A lone tryptophan sits on a strand near the start of our target, a plasmid stabilization protein from Butyricimonas. Around it, the binding site offers hydrophobic helix surfaces, backbone available for hydrogen bonding and a scattering of charges.

The target sequence: MEVIWTKKAIESFKELAFYLNNSFGKDITASIIGKVTRRVNDLLRNPLLGKEYESSNFLKYEFRFFVINKQTKVFYFIQGEFVYIVLVFDVRQDIRRIHEMLSSIK

The starting binder, an antibody Fv: VH: EVQLVESGGGLVKPGGSLRLSCAASGFTFSDYSMHWVRQTPEKRLEWVATINLGGGYTYFPDSVKGRFTISRDNAKNSLYLQMNSLRAEDTAVYYCARLVYLAERYLGEAMGVWGQGTTVTVSS VL: DIVMTQTPLSLSVTPGQPASISCKSSQRPPVEDASELLNWYLQKPGQSPQLLIYYVSNRASGVPDRFSGSGSGTDFTLKISRVEAEDVGVYYCMQRSQRPFTFGGGTKVEIK

Computed backbone of the complex, before any changes:
């Protein structure tokens, strides 16, 4: 297994880092970023680690997700030998857009 | 000061075998997938092998599949390439490479750390 | 296999002048929204390859901002805005979007 990030995932991860740094400072930001990175690495050993996204029936991919600190969701899917990271989302942002964002993944 | 140091290169006759080693230091070796890349005398770069963090998954191009085996010993911070049934076209400088976690560990990976290489010559 | 075609094969550049290297892949990545794992490496004389640019346009740590990458799909470009003597060597593009991972044939950059 290897990890590939979508362009949206990179953008959303950068947006999360910017938000955390402005709201909570550098040390908390580094801690959360480290936890995300570690959990992404855990997918290389156990790709099914995350929960199934129950609304995937109408989406192109079968998405899964995991949660960091009860507020940061990381969405991914598995295809072939790769784990694709598609979205890093903090639920304190606009959570109504998760399904829309996942439906746009081509 | 992340370092990768290859060893075990040399002169080998066609059909022979050789085992390359890569000693890693300055990072937590068990957290990274590792790769072998070779550079031919014509200066072409070719990916040769990949092994995941735990060693359970290995990948090879068709050109070496079935002849080369990749392994790792995470306790010794060491990566290995066993090369069997060597051919003249396997003559190259062999590098071990580690992925880099990007933009302070959150943008993913690129082959950003390379060793100095070890030379393998397959000749009569 | 994805073939990566670099042009030109060599460049001879006056110091301070720009340089541009093209890299074309024979296929698109299988997942369209995946970041194109298109990297650029510089191999200086007598050294191993070193990472310059990752994911098309991101500079690796310590790489001067005179290096920039661009492109999408199958067409990618490395630009050096003002070539310096330390920039001599062979430049390689590499795709990691699909196995086997493949490199371009290289572009040799020299100073006039």

Every structure and binding change here is predicted by a computer model, and none is measured. Binder residues are marked HC for heavy chain or LC for light chain, while unmarked residues are the target's. Numbering runs sequentially along each chain. Each variant is built on the current lead, meaning the best design so far.

The first variant swaps R to F at LC position 99, in CDR-L3, where the arginine forms salt bridges with the target's E2 and E81. Predicted binding improves relative to the start. The phenylalanine lies against both glutamates and reaches F82, while elsewhere HC D31 pairs with R45, HC S33 hydrogen-bonds to E2 and HC Y57 meets M1. Aromatic packing and these neighboring gains apparently outweigh the lost salt bridges, which often contribute little when exposed to water. This becomes the current lead.

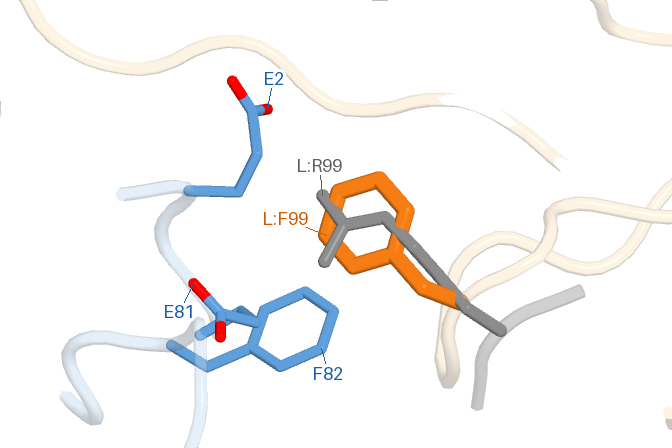
R to F at LC position 99, with the old side chain gray, the new one orange and target residues E2, E81 and F82 blue. Dashes in these pictures mark polar contacts in a single prediction; the text counts only contacts that most of the models share.

Next come Y to I at HC position 59 and A to Q at LC position 34. The tyrosine, in CDR-H2, hydrogen-bonds to E81 and the backbone of M1, and the alanine, in CDR-L1, rests against Y84. With these swaps, the binder is expected to bind far less avidly. The model cannot place it reliably, so there are no new contacts to read. Lost hydrogen bonds or crowding near Y84 could be responsible, and neither swap is kept.

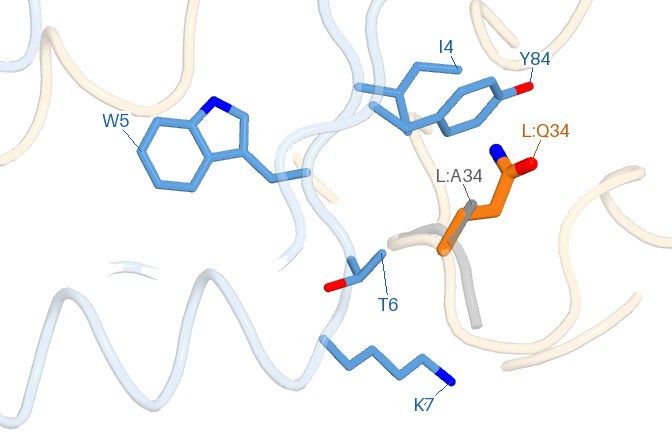
A to Q at LC position 34, with target residues I4, W5, T6, K7 and Y84.

Another variant combines Y to F at HC position 59 with Y to N at HC position 106. The first tyrosine holds M1 and E81, while the second, in CDR-H3, covers the helical residues F13, K14 and I33. Following these swaps, the modelled complex is less stable. HC F59 still touches E81 but lacks the hydroxyl for hydrogen bonding, and the small, polar HC N106 only grazes F13 and I33. Either loss could matter, and the current lead stands.

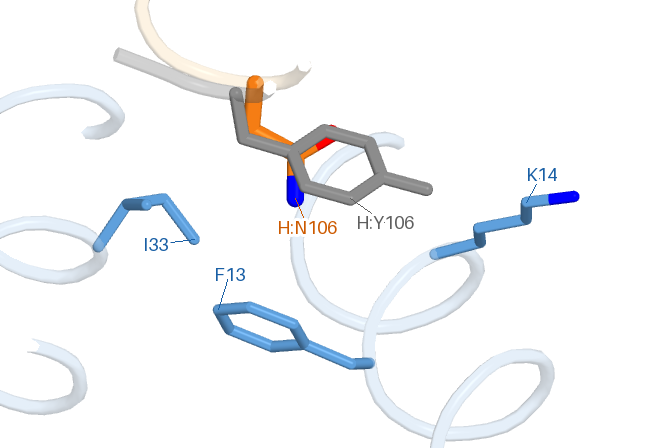
Y to N at HC position 106, with target residues F13, K14 and I33.

In CDR-H1, S to N at HC position 33 replaces a serine that hydrogen-bonds to E2. This swap is predicted to disfavor binding. The asparagine keeps that bond and LC F101 gains contact with E2, but HC Y57 leaves M1. The larger side chain may shift the fit around the target's N-terminus, so serine stays.

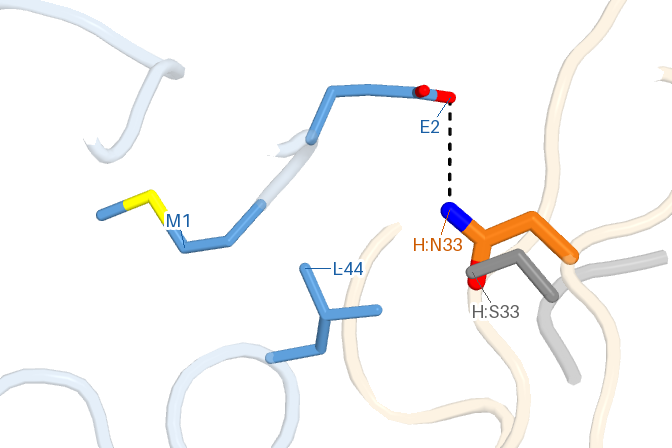
S to N at HC position 33, with target residues M1, E2 and L44.

Close by, H to S at HC position 35 changes a histidine that just brushes E2. In this variant, the computed interaction is weakened. The serine finds no lasting contact, and the links from HC D31 to R45 and HC L102 to I10 disappear, as does the hydrogen bond from HC Y59 to E81. The histidine, which is retained, probably helps position the surrounding loops.

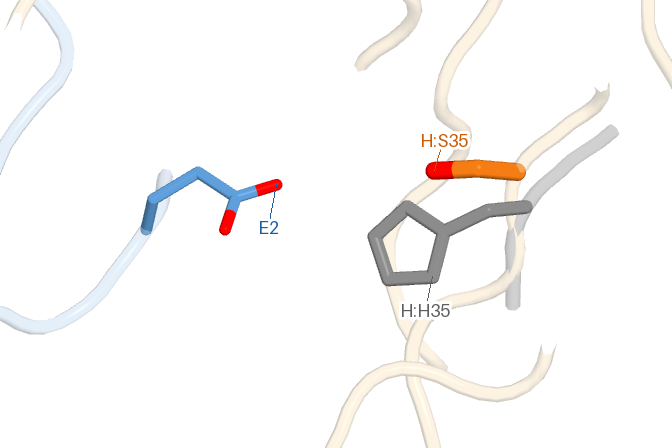
H to S at HC position 35, with target residue E2.

Over in CDR-L1, D to E at LC position 33 comes with E to Y at LC position 36. The aspartate pairs backbone to backbone with K7, hydrogen-bonds to the backbone of K106 and touches T6. The glutamate forms a salt bridge with K7. Predicted binding is much weaker than for the current lead, and no dependable arrangement emerges. A longer acid may fit poorly, and tyrosine cannot supply the charge facing K7, but the effects cannot be separated. Both swaps are dropped.

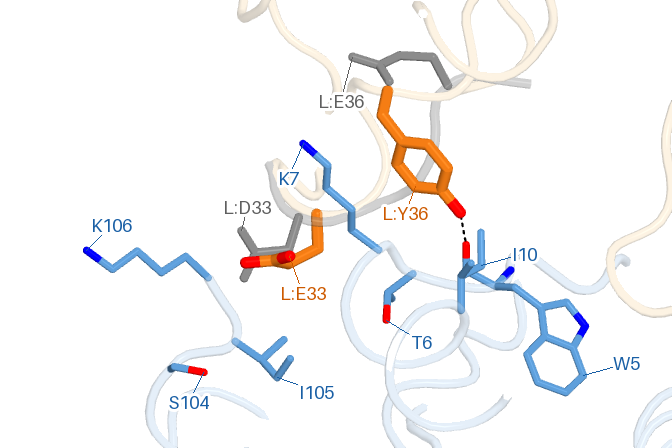
D to E at LC position 33 and E to Y at LC position 36, with target residues including T6, K7 and K106.

In CDR-H3, Y to R at HC position 101 accompanies L to F at HC position 102. The tyrosine leans on V3, and the leucine on W5 and I10. With this pair, the model suggests, the binder may well bind more avidly. HC R101 hydrogen-bonds to N41, while HC F102 keeps the leucine's partners and adds F13. A broader ring plausibly suits this aromatic patch, though either swap could drive the gain. Both enter the current lead.

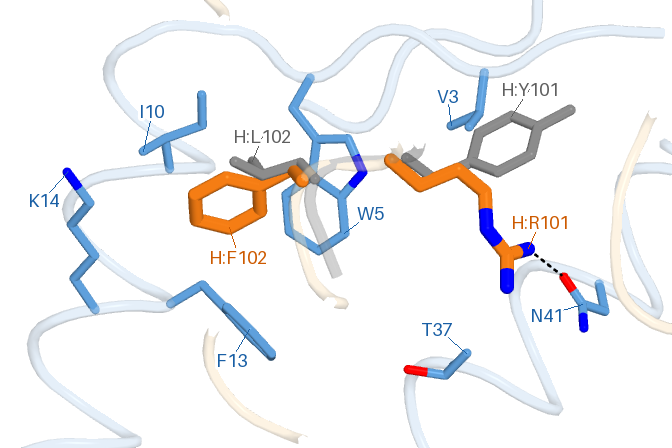
Y to R at HC position 101 and L to F at HC position 102, with target residues including V3, W5, I10, F13 and N41.

The next pair is D to L at HC position 31 and Y to R at HC position 106. At this point the aspartate's backbone hydrogen-bonds to N41, and the tyrosine spans F13, K14, A17 and I33. Following the swaps, the predicted complex is far less stable. HC L31 has no regular partner, and HC R106 retains only F13 and I33. HC S30 also loses R45, HC L53 loses N41 and HC F102 loses F13. A positive charge on a largely hydrophobic surface beside K14 may be unwelcome, although the leucine could share the blame. Neither is carried forward.

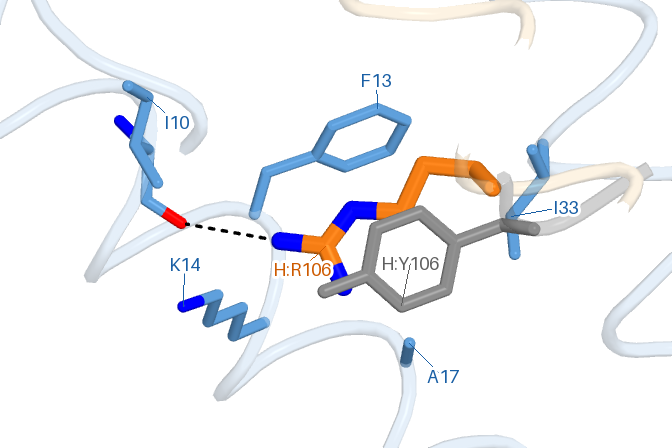
Y to R at HC position 106, with target residues I10, F13, K14, A17 and I33.

E to A at LC position 36 and Y to W at LC position 55 replace, respectively, the salt-bridge partner of K7 and a CDR-L2 ring resting on I10. Together, the swaps disfavor binding in the model. The tryptophan reaches W5 as well as I10, but the alanine makes no persistent contact. The added packing may fail to repay the lost charge, or the bulkier ring may carry its own cost. The current lead is unchanged.

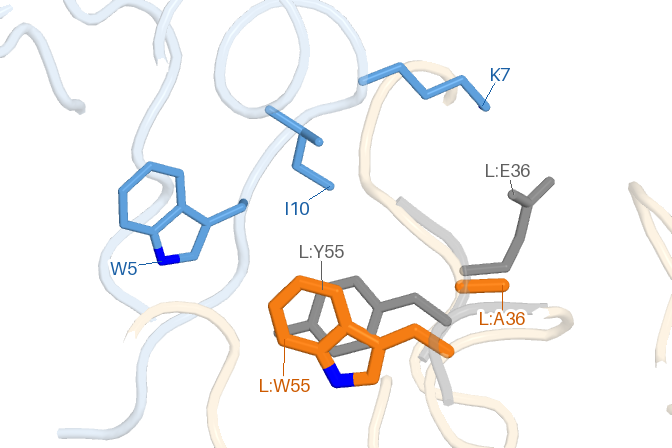
E to A at LC position 36 and Y to W at LC position 55, with target residues W5, K7 and I10.

Now L to T at HC position 107 joins D to G at LC position 33. The leucine touches the target's I33, and the aspartate bonds to the backbones of K7 and K106. In this variant, the predicted interaction is greatly weakened. The threonine sits against W5, I10 and F13, while HC F102 loses F13 and HC L53 loses N41. The glycine keeps the K7 bond but releases K106, and neighboring LC E32 loses its K106 backbone bond too. Glycine may loosen CDR-L1 while threonine rearranges CDR-H3, and both are set aside.

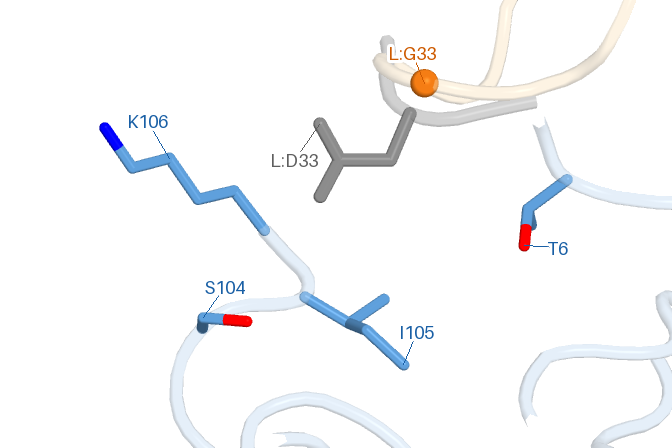
D to G at LC position 33, with target residues T6, S104, I105 and K106.

A single swap, D to W at LC position 33, changes that same link to K7 and K106. Computed binding falls far below that of the current lead, and the model settles on no trustworthy placement. Taken with the glutamate and glycine variants, this suggests that aspartate's short, polar side chain fits the spot particularly well. It stays.

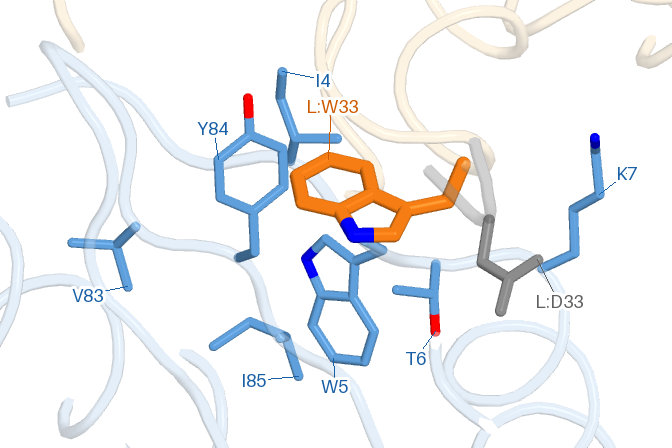
D to W at LC position 33, overlaid on the earlier design's pose, with target residues including W5, T6, K7 and Y84.

Y to F at LC position 55 removes the hydroxyl from the ring beside I10. With this swap, the binder is predicted to bind more avidly. The phenylalanine makes no consistent contact with the target, so the contacts do not explain the gain. The variant becomes the current lead.

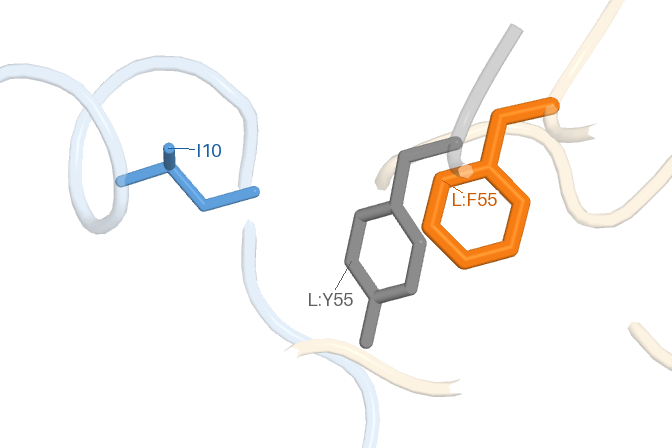
Y to F at LC position 55, with target residue I10.

On this background, S to N at HC position 33 again replaces the serine bonded to E2. Following the swap, the modelled complex is less stable. The asparagine bonds to both E2 and the backbone of M1, HC D31 gains a backbone bond to N41, and LC F101 meets E2. These additions do not account for the decline, though both asparagine results suggest a preference for the smaller serine, which remains.

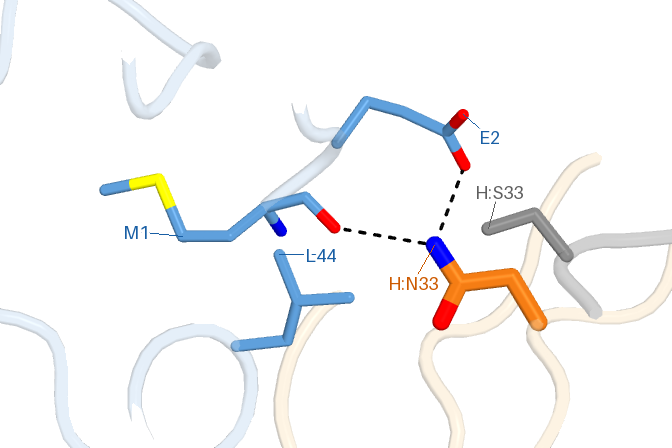
S to N at HC position 33, with target residues M1, E2 and L44.

E to N at LC position 36 replaces a glutamate that by now only skims K7. The swap is expected to disfavor binding. The asparagine has no stable contact, and HC L107 slips away from I33. Every variant lacking this glutamate fares worse, so its attraction to K7 may count even without a firm salt bridge. The glutamate is kept.

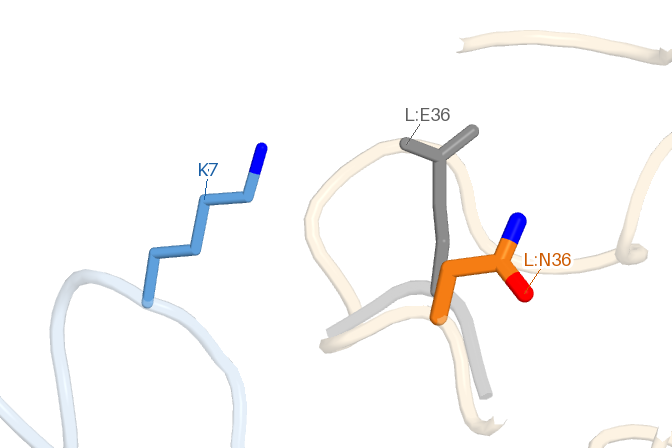
E to N at LC position 36, with target residue K7.

The best design overall carries R to F at LC position 99, Y to F at LC position 55, Y to R at HC position 101 and L to F at HC position 102. Its predicted binding is far better than the start's, and its interface is modelled with confidence.

Its sequence: VH: EVQLVESGGGLVKPGGSLRLSCAASGFTFSDYSMHWVRQTPEKRLEWVATINLGGGYTYFPDSVKGRFTISRDNAKNSLYLQMNSLRAEDTAVYYCARLVRFAERYLGEAMGVWGQGTTVTVSS VL: DIVMTQTPLSLSVTPGQPASISCKSSQRPPVEDASELLNWYLQKPGQSPQLLIYFVSNRASGVPDRFSGSGSGTDFTLKISRVEAEDVGVYYCMQRSQFPFTFGGGTKVEIK

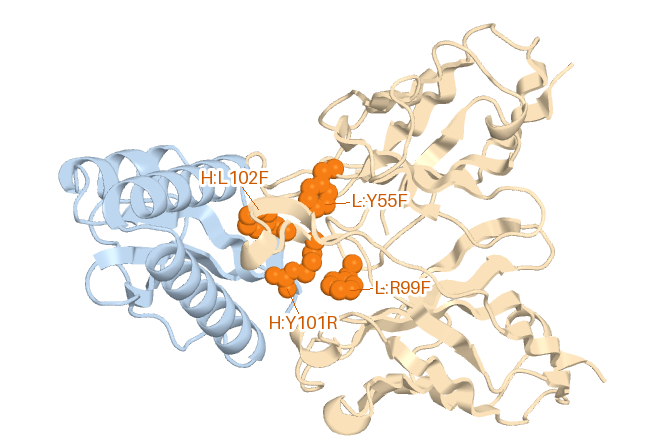
The whole final complex, with the target pale blue, the binder pale orange and side chains that differ from the start as orange spheres.

Against this target, the predictions favor a CDR-L1 that grips backbone, with LC E32, LC D33 and LC S35 bonding to K106, K7 and W5. They also favor hydrophobic cover: HC F102 over W5, I10 and F13, HC L107 over F13, A17 and I33, and LC F99 beside F82, where a ring outperforms a salt-bridging arginine. Single swaps support aspartate at LC position 33, glutamate at LC position 36, phenylalanine at LC position 55, serine at HC position 33 and histidine at HC position 35. The preferences for HC Y59, HC R101, HC F102, HC Y106, HC L107 and LC A34 rest on paired swaps and are less certain.

The predictions argue against resizing LC D33, removing the charge near K7 or enlarging the serine beside E2, and more tentatively against replacing the tyrosine and leucine at HC positions 106 and 107 with strongly polar side chains.